Q: What surface does this nanobody cover on its target, a cupin domain-containing protein from a Candidatus Woesearchaeota archaeon?

Target: MKKLSLSELNFEERYTYVKNIPFDEKDLNCKGSKFQIVKFKPQTNIKPHYHKKTNEIFYILKGNGAIILNNIKFRCKPDDFFLCEPNDVHEFVNDTNEEFVILIFKTNEEEGDMYWV

Starting nanobody: QVQLVESGGGSVQAGGSLRLSCAASGNTPDLYLMGWFRQGPGKEREGVASITLKGGRTYYTDSVKGRFTISQDNAKNTIYLQMNSLKPEDTAMYFCAGLQLPSEGYSGEKGLRYWGRGTQVTVSS

A model of the two together, with the target as the first chain:
């Protein structure tokens, strides 16, 4: 058993967001699986993209940012969750003044499986 | 070359209904996603409804959920938007959009978006 809390995580800086992967495929005993946390800084976004094989679950931990999924904008609140299947075009937008924090669980991920729109 | 042609726009009283159509023509597009966007006076264009052409999964913005229904006729390469219980705030130019995703591609290869010219919907009080 492995127990972690958000406050214990060291987030890796990316341009518009920070990320930590508390559990990867090695911890999960499942190739292509990841359990990751992403925090979007206020007034930031990620460009639309999709995956050809990866499934993703987005669980909203904090904040009221938006997810644009297949052209439709969904205003988020804590405890909302989404299934993003292969070819689903998605974009994250934090147009608020607070952090937008998302748990992302991935399955069937392969290296290089990211395509921009 | 993919061409998207909208039809079915017009004027209607609040509470009324309209049905929009969007036909895809041209070189056999391998479209993955089709849908409708709208742009009201002084507003940014927003996604209204979309449908995955293979799986038939549908998505709606909250303001139209329960009132609008997107559907497809794959034999005719056409999608429809049934718009019921129309409100003055639904007044907008409605655009059909399609997204082609490469079936076999390289990491970083981009999908292609296609837009129709739009059809006006006006809902009066």
């Amino acid at each position: 058993m492995k127990k972690l809390s958000l406050s214990e995580l060291n987030f890796e800086e990316r341009y518009t967001y920070v990320k930590n992967i508390p559990f990867d495929e090695k911890d999960l005993n499942c190739k292509g699986s990841k359990f990751q946390i992403v925090k979007f800084k206020p007034q930031t976004n990620i460009k639309p993209h999709y995956h050809k094989k990866t499934n993703e679950i987005f669980y909203i931990l904090k904040g009221n940012g938006a997810i644009i999924l297949n052209n439709i904008k969904f205003r988020c609140k804590p405890d909302d969750f989404f299934l993003c299947e292969p070819n689903d075009v998605h974009e994250f937008v934090n147009d608020t003044n607070e952090e937008f924090v998302i748990l992302i669980f991935k399955t069937n991920e392969e290296e290089g499986d990211m395509y921009w729109v | 070359q993919v061409q998207l042609v909208e039809s079915g726009g017009g004027s209607v009283q609040a509470g009324g209904s309209l049905r929009l159509s969007c036909a895809a023509s041209g070189n056999t597009p391998d479209l993955y996603l089709m849908g409708w966007f709208r742009q009201g006076p002084g507003k940014e264009r927003e996604g209204v409804a979309s449908i995955t052409l293979k799986g038939g999964r549908t998505y709606y913005t909250d303001s139209v959920k329960g009132r609008f229904t997107i559907s497809q006729d794959n034999a005719k390469n056409t999608i429809y938007l049934q718009m019921n219980s129309l409100k003055p705030e639904d007044t907008a130019m409605y655009f059909c959009a399609g997204l082609q995703l490469p079936s076999e591609g390289y990491s970083g290869e981009k999908g292609l978006r296609y837009w129709g010219r739009g059809t006006q919907v006006t809902v009066s009080s």

A: Mostly loops, around Y50 and K52, N70 and N71, E85 to V89, and Y115 to V117, plus strand residues I72 and F74. All structures and binding outcomes here are computed predictions, not measurements. Numbering is sequential along each chain. Changes are always to the binder, and each variant builds on the baseline, the best design so far.

Q: Y32 contacts target N87 and hydrogen-bonds to D88, while Y106 grazes target Y115. Is the Y32F, Y106E variant worse at binding than the start?

A: No, it is predicted to be better, and becomes the baseline. F32 keeps N87 but loses the hydrogen bond, and E106 still grazes Y115. These contacts don't explain the gain.

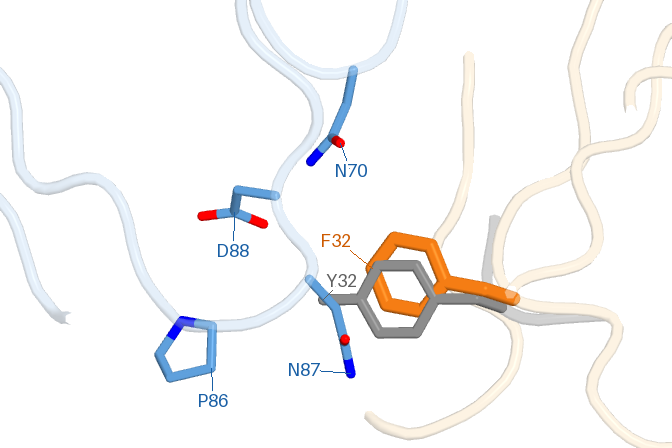
Y32F near target N70, P86, N87 and D88, with the old side chain gray, the new orange and the target blue. The close-ups each come from a single predicted structure, whose polar contacts are dashed; the description keeps to bonds found in a majority of the models.

Q: R57 forms a salt bridge with target E85, G108 bonds backbone to backbone with target M114, and E109 skims target Y50, Y115 and W116. Do R57K, G108V and E109I weaken binding?

A: Yes, in the prediction. K57 keeps the bridge, but V108 loses its contact and I109 only skims W116. Binder L101 and P102 also lose target N87 and K52, respectively, suggesting that CDR3 shifts.

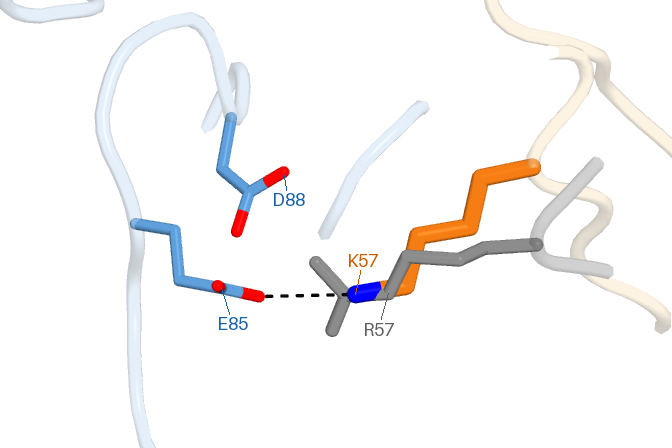
R57K near target E85 and D88.

Q: L33 and Y59 rest against target N70. Y59 also hydrogen-bonds to it and contacts I72, while R113 hydrogen-bonds to target N71. How do L33M, Y59F and R113N rate?

A: Very harmful, the prediction suggests. No reliable bound arrangement emerges, so the cause is unclear, though all three alter partners of the same asparagine pair.

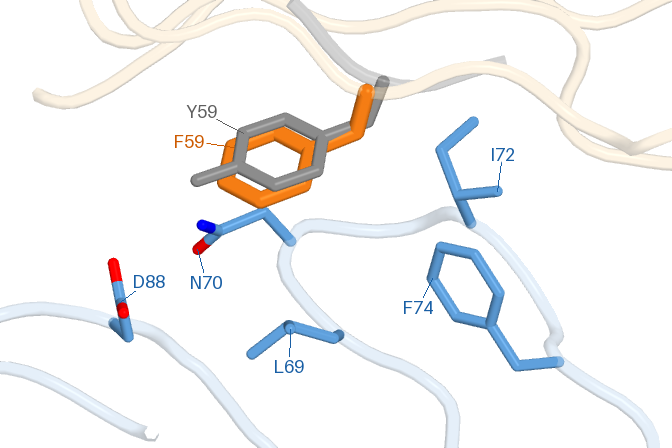
Y59F near target N70, I72 and F74.

Q: F32 contacts target N87, and R113 bonds to target N71. How do F32Y and R113Y look?

A: Unremarkable, with predicted binding about unchanged, so the baseline stays. Y32 keeps N87. Y113 keeps the hydrogen bond and lies against target N71 and V117, while binder L99 loses V117. Gains and losses may cancel.

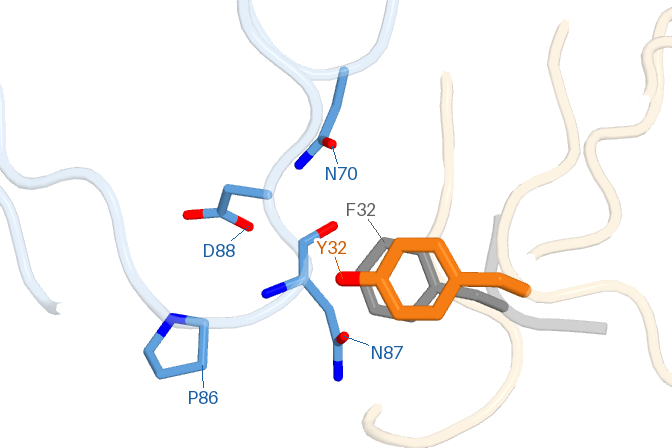
F32Y near target N87 and D88.

Q: E104 has no stable partner, K110 lies against target W116, and R113 bonds to target N71. With E104G, K110R and R113Y, is binding tightened or loosened?

A: Tightened, as modelled, and all three carry forward. G104 grazes target K52, R110 keeps W116 and hydrogen-bonds to the target's V117 backbone, and Y113 engages N71 and V117 as before, with L99 again losing V117. A firmer hold on the target's tail may help, but no change is isolated.

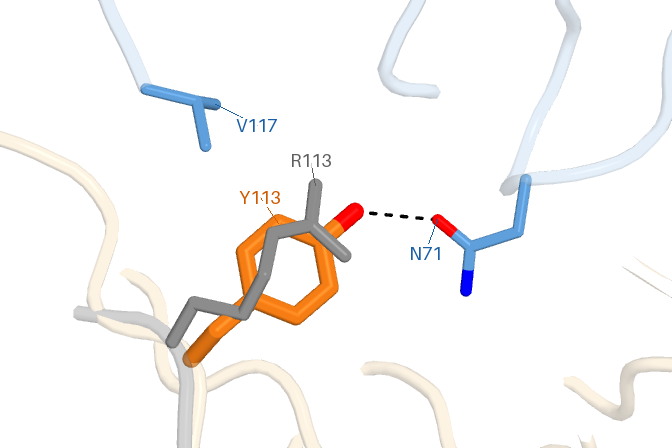
R113Y near target N71 and V117.

Q: L101 sits against target Y50 and N87, G105 brushes target Y115, and G111 shares a backbone hydrogen bond with target W116. Is the L101K, G105D, G111S variant worse than the baseline?

A: Yes, it is predicted to be worse. K101 hydrogen-bonds to N87, S111 adds a bond to Y50, and D105 has no partner. Neighbouring contacts rearrange, with P102 losing target K52 and R110 losing W116. The new bonds may not repay the lost packing.

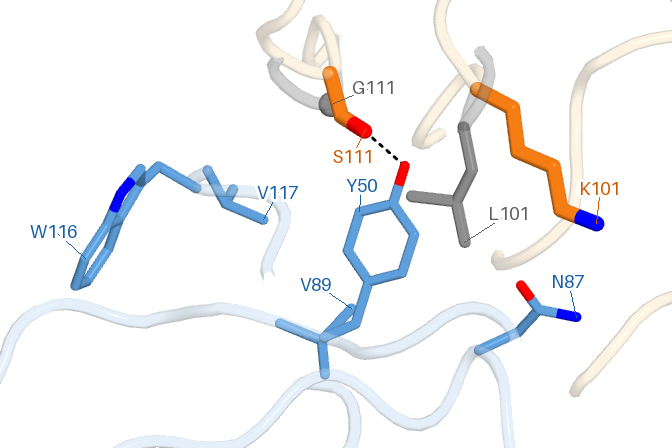
G111S and L101K near target Y50, N87 and W116.

Q: F32 now contacts target N87 and D88, and binder S50 hydrogen-bonds to the target's N70 backbone. Do F32Y and S50Q weaken binding?

A: Yes, predicted binding falls sharply, leaving no credible complex. Since Y32 is tolerated in earlier designs, the likelier cause is glutamine crowding serine's small space.

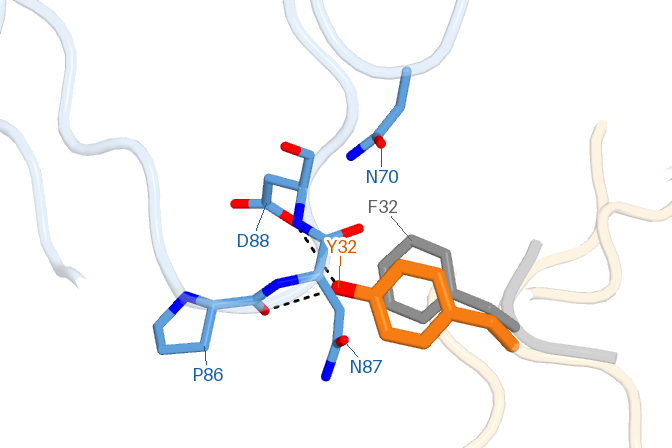
F32Y near target N70, N87 and D88.

Q: F32 has those same contacts, and S103 grazes target K52. How do F32I and S103F rate?

A: Harmful, by the prediction. I32 only brushes N87, F103 finds no partner, and L101 and P102 lose target N87 and K52. Either the missing ring at 32 or the added bulk at 103 could unsettle CDR3.

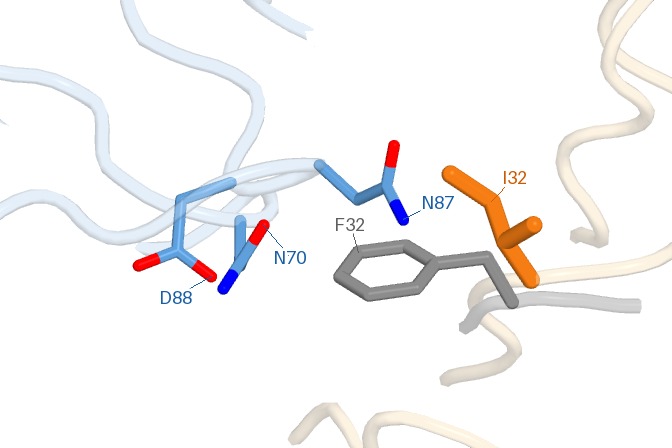
F32I near target N70, N87 and D88.

Q: L33 contacts target N70, and R57 now bridges to target E85 and D88. How do L33D and R57K look?

A: Very poor: computed binding deteriorates greatly, with no trustworthy placement. Burying a negative charge near an acidic patch could be costly, though R57K may contribute.

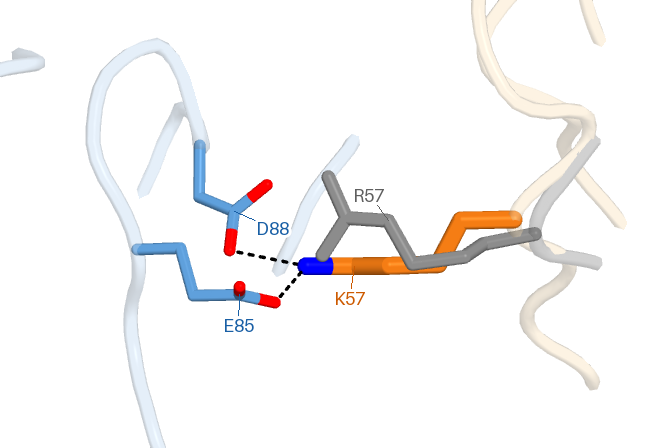
R57K near target E85 and D88.

Q: S50 and Y59 meet target N70, Y59 also I72, L99 target V89, and Y113 target N71 and V117. With S50E, Y59I, L99I and Y113L, is binding tightened or loosened?

A: Greatly loosened, as modelled, and the new contacts are too uncertain to read. Removing two rings while enlarging and charging position 50 plausibly spoils the fit around N70 and N71.

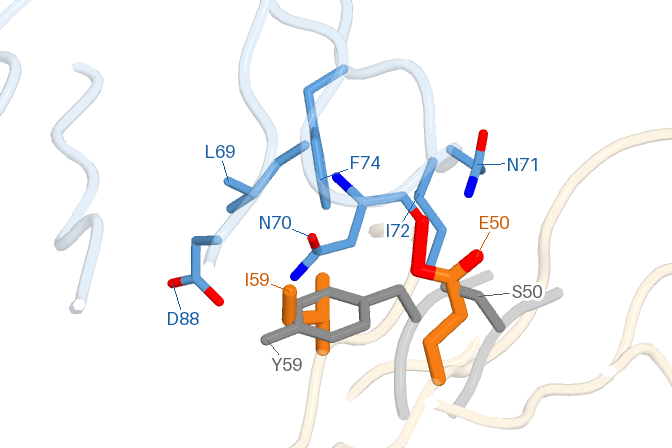
Y59I and S50E near target N70, N71 and I72.

Q: G55 and L112 lack stable partners, S103 grazes target K52, and G105 grazes target Y115. Is the G55R, S103P, G105R, L112K variant worse than the baseline?

A: No, it is predicted to be better, and becomes the baseline. R55, in CDR2, forms a salt bridge with target E85. P103 brushes K52, R105 brushes K52 and Y115, and K112 stays unengaged. The bridge may help, and proline may stiffen CDR3, but their effects aren't separable.

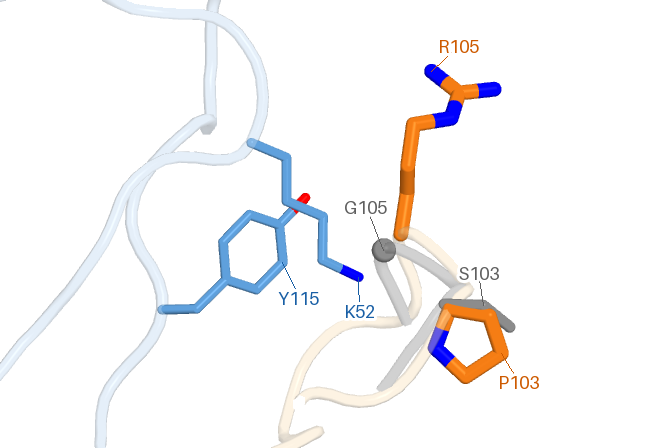
G105R and S103P near target K52 and Y115.

Q: S50 bonds to the target's N70 backbone, P103 brushes target K52, and G104's backbone now hydrogen-bonds to that lysine. Do S50Y, P103L and G104E weaken binding?

A: Yes, severely in the prediction, with no dependable bound structure. Crowding at position 50 is again plausible, though the CDR3 changes could also matter.

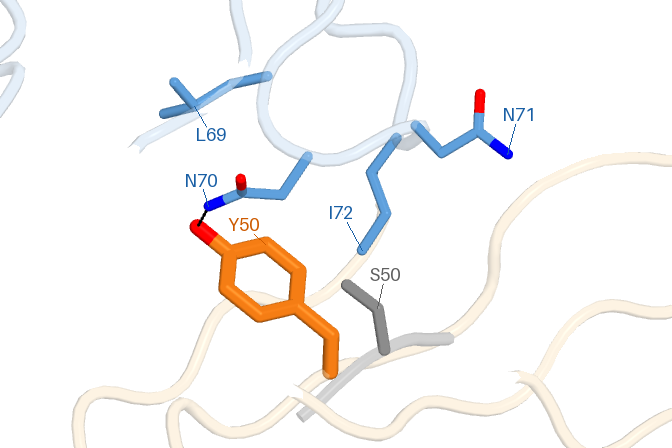
S50Y near target L69, N70, N71 and I72.

Q: Neither Q100 nor S107 consistently touches the target. How do Q100E and S107P rate?

A: Neutral, by the prediction, and neither is kept. Both positions remain unengaged, which may explain the tolerance. G104 loses its bond to target K52, suggesting that bond is dispensable.

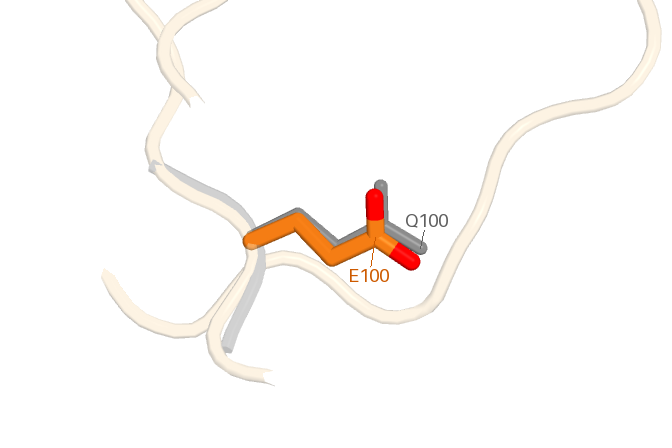
Q100E, with no target residue close enough to draw.

Q: L101 contacts target Y50 and N87, the P102 and G104 backbones bond to target K52, and G111 pairs with the target's W116 backbone. How do L101V, P102L, G104K and G111S look?

A: Poor; predicted binding deteriorates. V101 only grazes Y50, the K52 bonds disappear, and S111 trades W116 for a hydrogen bond to Y50. Binder F32 and L33 gain contacts with target V89, apparently too little to offset a looser CDR3.

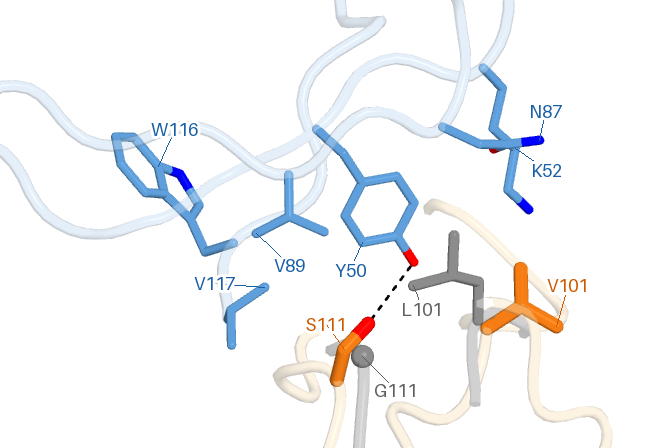
G111S and L101V near target Y50, K52, N87 and W116.

Q: F32 contacts target N87 and D88, R110 holds target W116 and V117, and K112 has no stable partner. With F32Y, R110Y and K112I, is binding tightened or loosened?

A: Loosened, as modelled. Y32 keeps N87 and hydrogen-bonds to D88, but Y110 merely skims target Y50 and W116, and I112 stays unengaged. Losing arginine's hold on the tail is a likely cost.

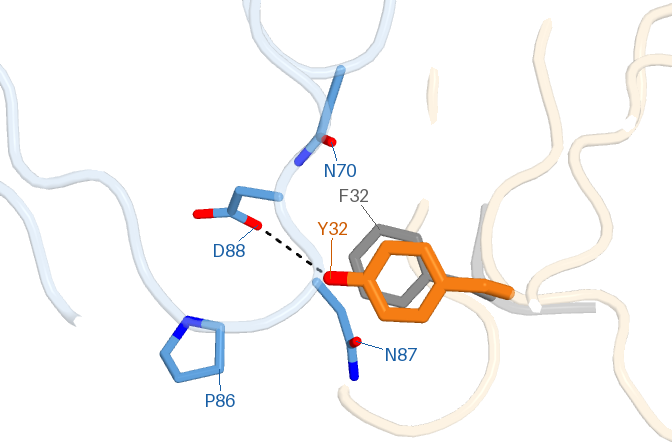
F32Y near target P86, N87 and D88.

Q: Which design is best overall?

A: The one carrying Y32F, G55R, S103P, E104G, G105R, Y106E, K110R, L112K and R113Y. It is predicted to bind far better than the start, with moderate confidence in its interface.

Its sequence: QVQLVESGGGSVQAGGSLRLSCAASGNTPDLFLMGWFRQGPGKEREGVASITLKRGRTYYTDSVKGRFTISQDNAKNTIYLQMNSLKPEDTAMYFCAGLQLPPGRESGERGKYYWGRGTQVTVSS

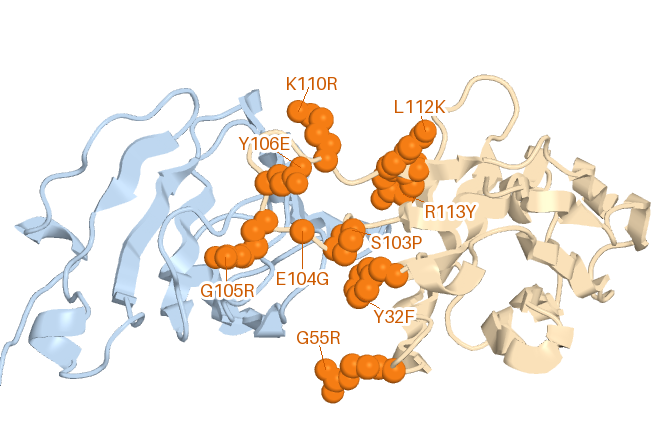
The final complex, with the target pale blue, the binder pale orange and changed side chains as orange spheres.

Q: What does this target want from a binder?

A: Around target N70, N71 and I72, the predictions favor a small hydrogen-bonding serine at binder position 50, with hydrophobic L33 and aromatic F37, Y59 and Y113. Target E85 suits positive partners, R55 and R57. Binder F32, L99 and L101 supply nonpolar packing across target Y50 and N87 to V89. The target's tail suits R110, which both packs and hydrogen-bonds, along with G111's backbone and Y113's ring, while P102's backbone holds target K52.

The predictions disfavor larger residues at binder position 50, and replacing L33, Y59, L101 or G111. An added hydrogen bond doesn't guarantee improvement when packing is lost. Because the changes come in groups, these preferences remain inferences.